# Shaping a minibinder for an ABM domain-containing protein

The target is an ABM domain-containing protein: MSIVVINALSVPEGQGEELEARFAARKHAVDTAEGFEGFNLLRPTGDNTQYFVYTQWASREDYENWRDSRDNAAAHASEDGKPRKPVASGSDLLEFDIVEL

The starting binder has 80 residues: SLRKELMADIRKDFPAPYGEQFSIGVVLDKDRYRLALLVHNLANGYGYGYFVPYESKSLSEAVKEAKKRSKSLKPDDFYD

Structure prediction before any mutation:
């Protein structure tokens, strides 16, 4: 059963474009993990205040295997030194099953 | 293909305001074990990090050095 995992990011006013630019620059760093089905960065509209980093997985097992593996970070370790700190000031982790209708 | 491979991973229990985990890892890069400071984001599947100066042909020596350095790591070591 496909699942969704969202990292809901609190982003300081005026920093949304910088957040979006950082995610665009990382699109080449998305490796295929087993069961990974997609990525969307969702910009808040209306009364919403958080960006959603939306990911989809073919199963909870696939997500958990990836979550626990740590290999992704090592594969992307850089020669260029210390990265810039995240734009977000905080986050909330949200997990969902996709209901087949 | 000559992929970097994580051989050992020493986690740090730092406050994680962005849904991340911090570690120092022993990474096999071609024929050498290197050390990297790693950040793994649990929600979006992306990890990142950077190599620090060190290499060895011995996994056990690299793990020993990673454990040594892990004792003095601070959150500011992982990003600007």
């Amino acid at each position: 059963m496909s699942i969704v995992v969202i990292n809901a990011l609190s982003v300081p006013e005026g920093q949304g474009e910088e957040l979006e630019a950082r995610f665009a620059a990382r699109k080449h760093a998305v490796d295929t993990a087993e069961g990974f089905e997609g990525f969307n960065l969702l910009r808040p509209t209306g009364d919403n205040t958080q960006y959603f980093v939306y990911t989809q997985w073919a199963s909870r097992e696939d997500y958990e295997n990836w979550r626990d593996s740590r290999d992704n970070a090592a594969a992307h370790a850089s020669e260029d030194g210390k990265p810039r700190k995240p734009v977000a000031s905080g986050s909330d982790l949200l997990e969902f099953d996709i209901v087949e209708l | 293909s000559l992929r970097k491979e994580l051989m050992a991973d020493i986690r740090k229990d730092f406050p994680a305001p962005y849904g991340e985990q911090f570690s120092i890892g022993v990474v096999l890069d071609k024929d050498r074990y290197r050390l990297a400071l790693l950040v793994h984001n649990l929600a979006n599947g992306y990890g990142y990090g950077y190599f620090v100066p060190y290499e060895s042909k011995s996994l056990s020596e690299a793990v020993k050095e990673a454990k040594k350095r892990s004792k003095s790591l601070k959150p500011d070591d992982f990003y600007d």

Every structure and every change in binding described here comes from computational prediction, not from a lab measurement.

## Around target Asn7 and Arg70

What does Ala43→Ser/Asp77→Glu do in the binder's loops? The predicted effect is neutral, so the starting design remains the current lead. Ala43 rests against target Asn7, whereas the more polar serine only grazes Asn7 and Val53. Glu77 gains a hydrogen bond from its backbone to target Lys82, but binder Asp9 loses its salt bridge with target Arg70, so gains and losses may cancel.

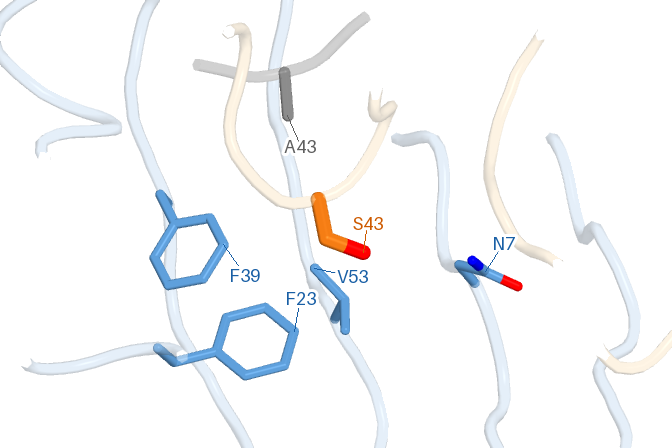
Ala43→Ser near target Asn7 and Val53, with the old binder laid onto the new pose, the old side chain gray, the new one orange and target residues blue. In every panel, a dashed line is a polar contact in that particular model; the discussion ignores those that don't recur across predictions.

How does Asn44→Val/Tyr46→Trp fare? It comes out far behind in the prediction, with no reliable placement on the target. In the lead, loop residue Asn44 sits loosely near target Phe23, Arg26 and Trp66, while Tyr46, on the fourth strand, touches target Val30. A branched nonpolar valine or a larger ring could be a poor fit there.

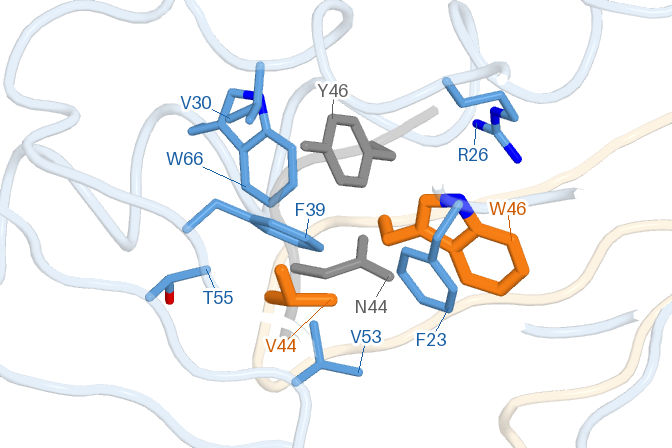
Asn44→Val/Tyr46→Trp among target Phe23, Arg26, Val30 and Trp66.

What about Arg11→His/Val27→Ala, on the first and second strands? The predicted effect is negative, and the pose becomes uncertain. Binder Arg11 lies against target Arg70 despite their like charges, and Val27 meets target Ala74. Histidine should ease the repulsion, but the two shorter side chains may give up useful packing.

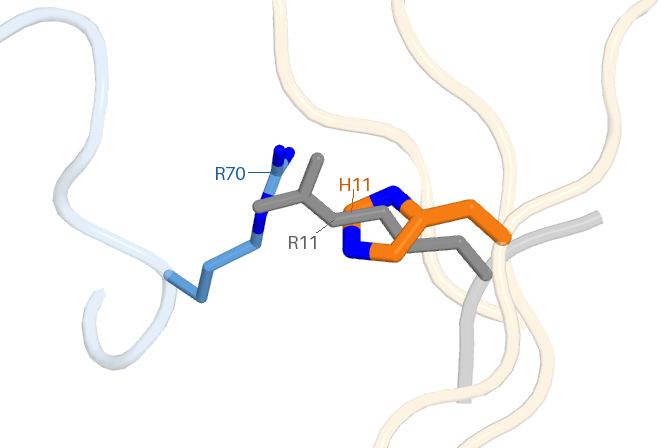
Arg11→His beside target Arg70.

Does Leu38→Met, on the third strand, make a difference? The variant comes out level in the prediction and is not kept. Leucine contacts target Ala73, and the longer, flexible methionine also reaches Arg70 and Ala74. The salt bridge between binder Asp9 and target Arg70 disappears, perhaps offsetting that gain.

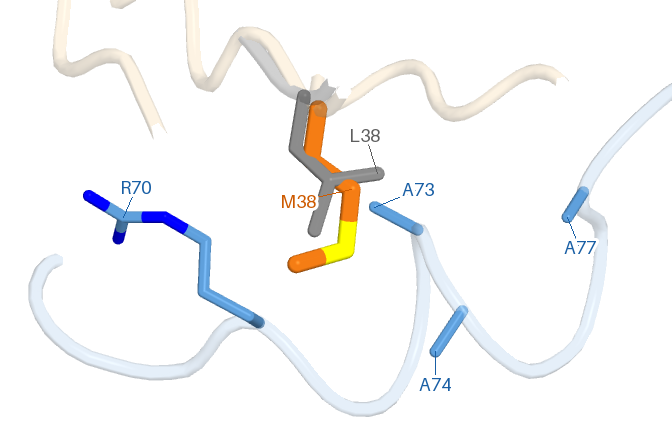
Leu38→Met with target Arg70, Ala73, Ala74 and Ala77.

What happens with Gly19→Asn/Tyr46→Gly? The predicted effect is strongly negative, with no dependable pose. In the lead, the backbone of Gly19 hydrogen-bonds to target Ser91. Asparagine may restrict that loop's shape, while glycine at 46 removes the ring that meets target Val30 and could loosen the strand.

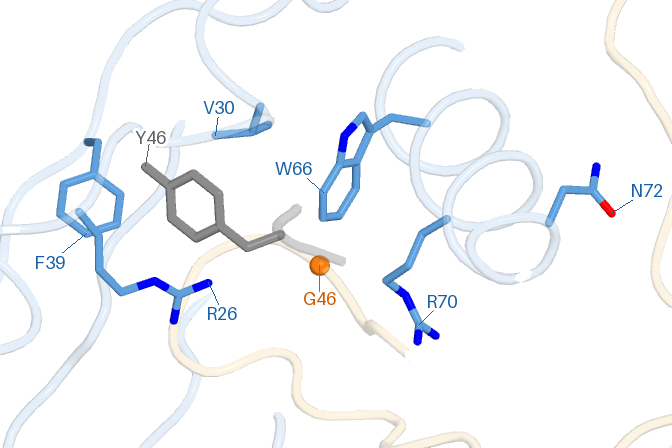
Tyr46→Gly near target Arg26, Val30 and Trp66.

## The binder's loops and tail

Where does Glu5→Arg/Leu42→Arg land? It comes out ahead in the prediction and becomes the current lead. Position 5 has no lasting target contact either way. In its loop, Arg42 lies along target Arg67 as leucine did, plausibly using the long hydrocarbon part of its side chain. Elsewhere, binder Ser23 gains a hydrogen bond to target Arg70, and Tyr50 meets target Ser78. Either mutation could be responsible.

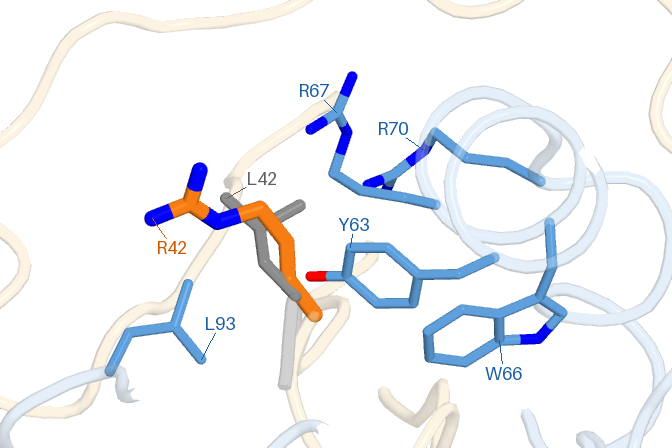
Leu42→Arg among target Tyr63, Trp66, Arg67 and Leu93.

What follows from Arg11→Glu/Ala43→Gly? This variant falls far behind in the prediction and cannot be placed with confidence. Glutamate looks like a better partner than arginine for nearby target Arg70, yet any benefit is invisible here. Glycine strips the methyl group near target Asn7 and may make the loop too mobile, though the two effects cannot be separated.

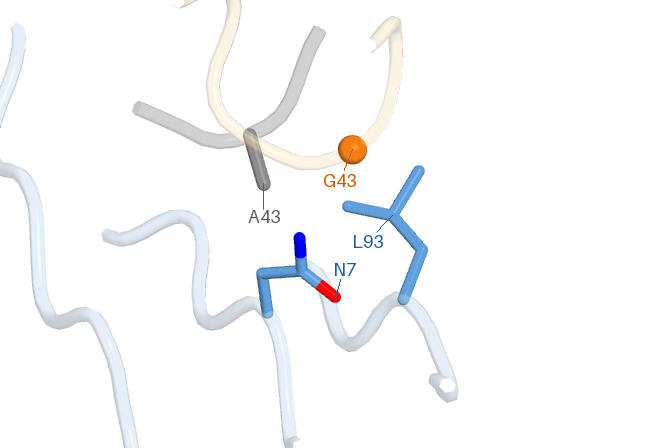
Ala43→Gly with target Asn7 and Leu93.

How does the binder respond to Gly47→Lys/Asp80→Val? The predicted effect is strongly negative, leaving the pose unresolved. Gly47 sits close to target Ala73 and His76, where a lysine may not fit. The binder's last residue, Asp80, lies against target Lys82 and pairs its backbone with target Pro83. Valine removes a negative charge that may suit that lysine.

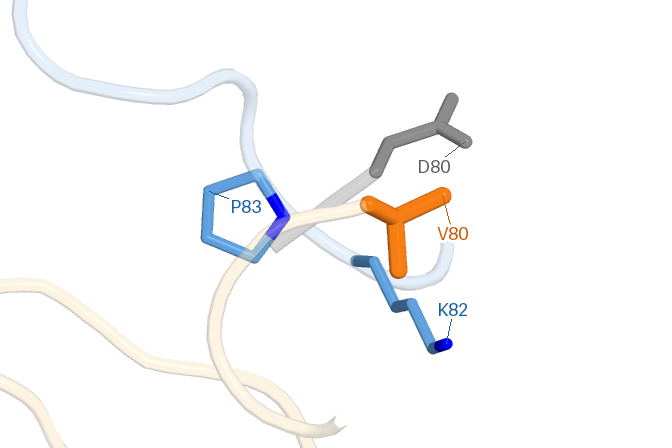
Asp80→Val beside target Lys82 and Pro83, with the variant laid onto the earlier pose.

And Tyr18→Asp/Ala66→Met? The predicted effect is positive, and both mutations join the current lead. Loop residue Tyr18 contacts target Leu9, Pro86 and Ala88. The smaller aspartate keeps only Pro86 of these, but its backbone gains a hydrogen bond to target Asn7, suggesting that the loop seats differently. Position 66, in the binder's helix, makes no regular target contact, although methionine could contribute through the fold.

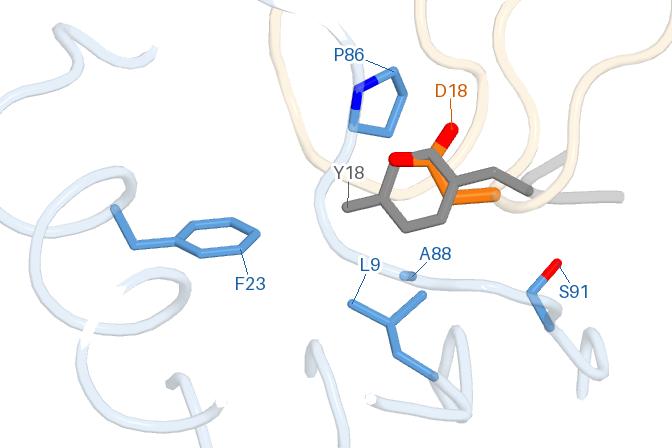
Tyr18→Asp near target Leu9, Pro86 and Ala88.

What comes of Val39→Gly/Asp80→Glu? The pair comes out behind in the prediction. Glu80 preserves the tail's contacts with target Lys82 and Pro83, while Gly39 loses valine's light touch on Pro83 and may weaken the third strand. Binder Glu20 and Gln21 also lose their packing against target Pro86 and Arg70, respectively.

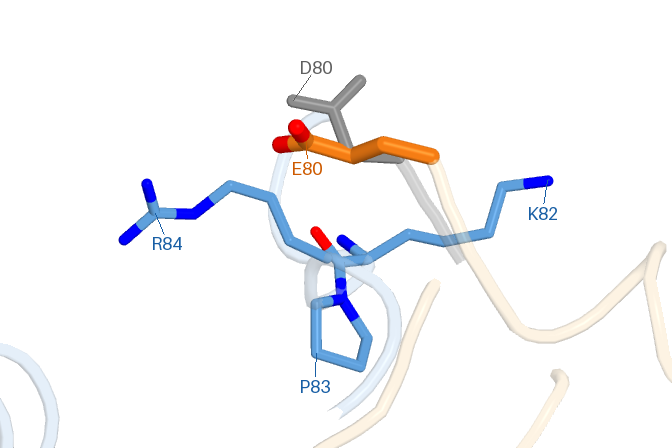
Asp80→Glu with target Lys82, Pro83 and Arg84.

What does Glu20→Asp do by itself? It comes out far ahead in the prediction and becomes the current lead. Glutamate rests against target Pro86, which aspartate, one methylene shorter, only brushes. The gains appear elsewhere: binder Arg42 reaches target Leu93, and Tyr48 hydrogen-bonds to target Arg26, although Gln21 leaves target Arg70. With the charge unchanged, the likely reading is that a shorter side chain in this loop lets the rest of the binder settle better.

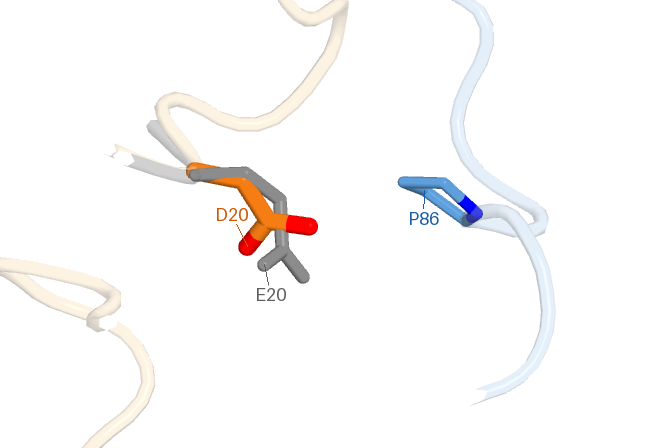
Glu20→Asp beside target Pro86.

How does Arg42→Glu/Asp77→Tyr compare? Its predicted effect is strongly negative, and no clear pose emerges. In the lead, Arg42 contacts target Arg67 and Leu93 while its backbone hydrogen-bonds to target Tyr63 and Trp66. The backbone of Asp77 bonds to target Lys82. Reversing the charge at 42 or adding a ring at 77 may disturb these loops, even though glutamate might seem to suit Arg67.

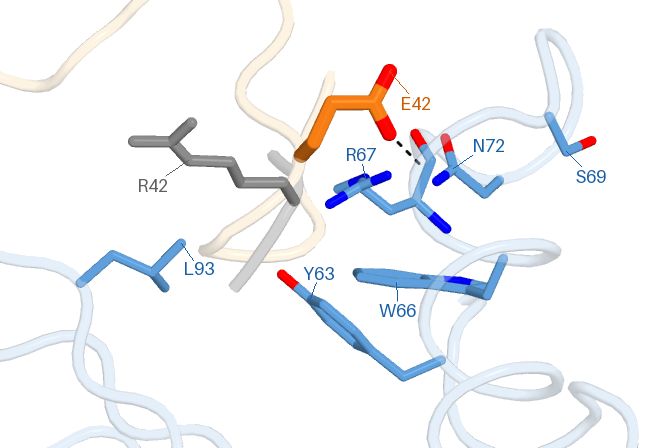
Arg42→Glu among target Tyr63, Trp66, Arg67 and Leu93.

## The Trp66 patch and the scaffold behind it

What is the result of Leu2→Asn/Lys12→Leu? The variant ends up far behind in the prediction. Neither loop position holds a target contact before or after, so direct contacts do not explain it. Further away, backbone hydrogen bonds from binder Asn41 to target Trp66 and from Arg42 to target Tyr63 vanish, hinting at an indirect shift.

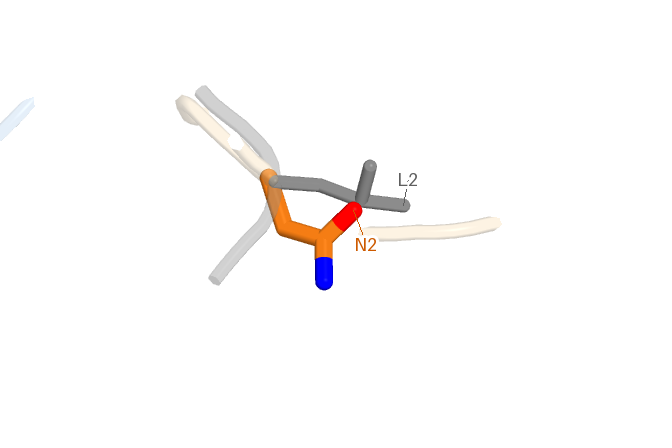
Leu2→Asn, with no target residue close enough to draw.

What about Phe22→Leu/Ser70→Ala, in the binder's second strand and helix? The predicted effect is strongly negative. Neither position consistently touches the target, yet the interface rearranges. Binder Pro17 gains a backbone bond with target Gly90 but leaves Pro86, Val39 leaves target Pro83, and Asn41 loses its bond to target Trp66.

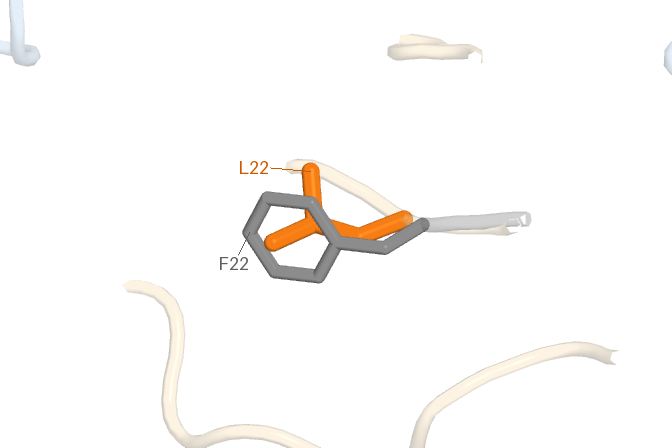
Phe22→Leu, with no target residue within drawing distance.

How does Ser70→Ala fare alone? It comes out far behind in the prediction. Only a hydroxyl is removed, away from the interface, but binder Val39, Asn41 and Arg42 lose their links to target Pro83, Trp66 and Tyr63, respectively. The serine may help hold the binder's own shape.

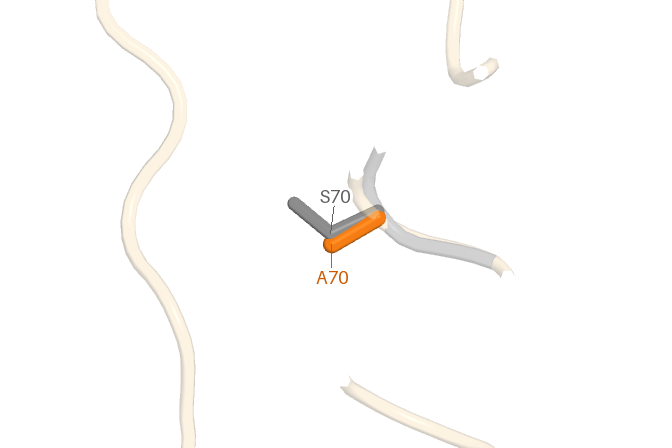
Ser70→Ala, with no target residue near enough to show.

What does Leu38→Ile/Asn41→Leu do to the third strand? The predicted effect is strongly negative, with no trustworthy pose. In the lead, Leu38 fits against target Arg70, Ala73 and Ala74, and isoleucine's branch nearer the backbone may suit that surface less well. Asn41 bonds to target Trp66 through its backbone, so leucine would presumably disturb that bond by changing the local shape.

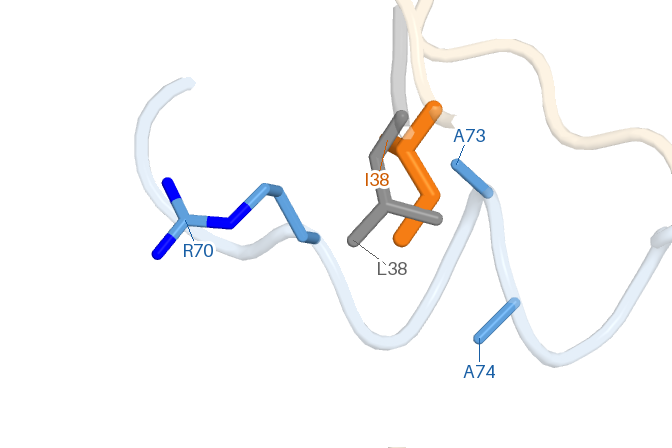
Leu38→Ile with target Arg70, Ala73 and Ala74.

And Phe22→Leu on its own? It lands far behind in the prediction, so each half of the earlier pair is damaging alone. Position 22 still has no stable target contact, but binder Pro17, Val39 and Asn41 again let go of target Pro86, Pro83 and Trp66. The aromatic ring probably supports the fold that positions them.

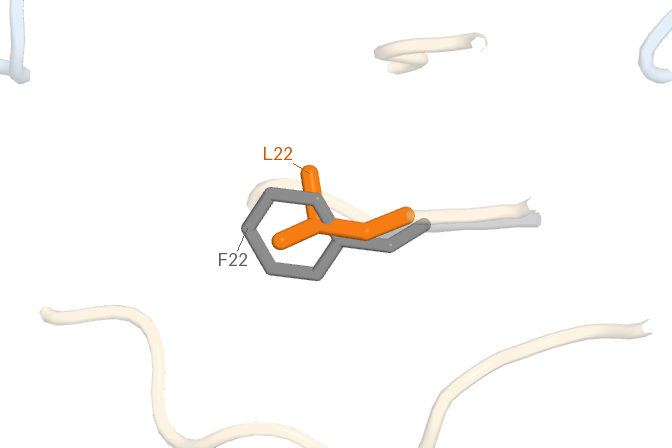
Phe22→Leu as a single mutation, with no target residue close enough to appear.

Where does His40→Trp/Asn44→Glu end up? The predicted effect is strongly negative. His40 hydrogen-bonds to the backbone of target Trp66 and Ser69 and nestles against Trp66 and Arg70, whereas tryptophan keeps only the packing with Trp66. Glu44 stays against target Phe23 but trades a hydrogen bond to target Asn7 for a salt bridge with Arg26. That bridge apparently cannot offset the losses, which again include binder Asn41's bond to target Trp66.

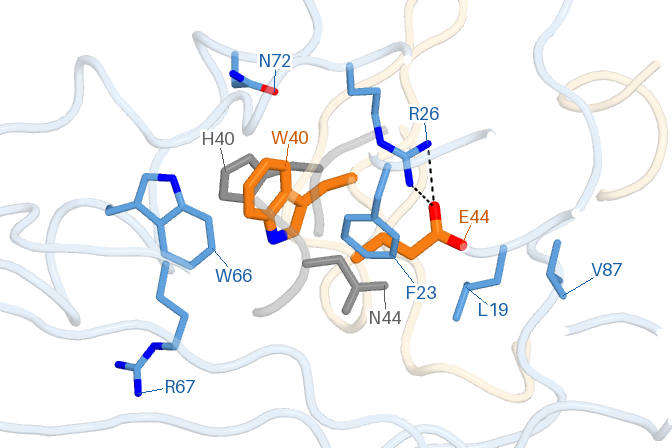
His40→Trp/Asn44→Glu among target Phe23, Arg26 and Trp66.

What happens with Pro17→Ala/Arg42→Lys? The variant comes out far behind in the prediction, and its placement is uncertain. Pro17 contacts target Pro86, Ala88 and Ser89 and hydrogen-bonds through its backbone to Ser91, an arrangement that may depend on its rigid ring. Lysine keeps the charge at 42 but may not reproduce arginine's fit against target Arg67 and Leu93.

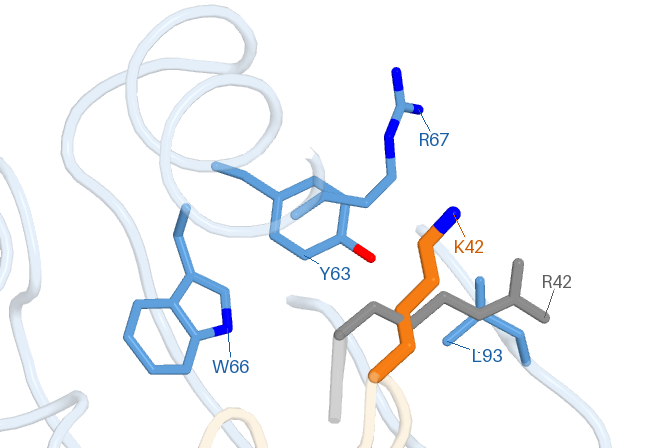
Arg42→Lys near target Tyr63, Trp66, Arg67 and Leu93, with the variant laid onto the earlier pose.

## The interface as a whole

The best design carries Glu5→Arg/Tyr18→Asp/Glu20→Asp/Leu42→Arg/Ala66→Met and comes out far ahead of the start in the prediction: SLRKRLMADIRKDFPAPDGDQFSIGVVLDKDRYRLALLVHNRANGYGYGYFVPYESKSLSEAVKEMKKRSKSLKPDDFYD

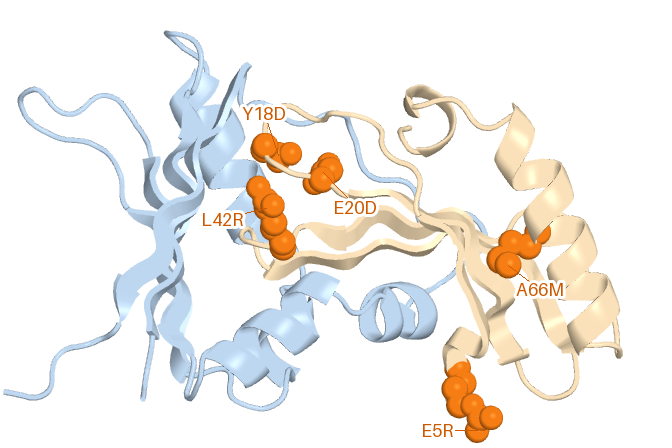
The final complex, with the target pale blue, the binder pale orange and side chains that differ from the start as orange spheres.

The predictions favor a binder whose residues 38 to 44 combine packing with hydrogen bonds around target Trp66. That means leucine or methionine at 38, histidine at 40, an intact backbone bond at 41, arginine at 42, a small alanine or serine at 43, and asparagine at 44 facing target Asn7. Several of these preferences rest on paired mutations and remain tentative.

Near target Pro86, they favor binder Pro17 with short aspartates at 18 and 20, of which only Asp20 is shown to help by itself. Binder Tyr46 and Tyr48 supply aromatic and polar contacts to target Arg26. Binder residues 49 to 51 and the tail, with Tyr79 and an acidic residue 80, hold the long target loop from Ala77 to Pro86.

Variants that put glycine at binder positions 39, 43 or 46, or add bulk at 40 or 47, all fall behind in the prediction, and an appealing charge pairing is no guarantee of a gain. The predictions also favor keeping binder Phe22 and Ser70, where even conservative changes away from the target are costly.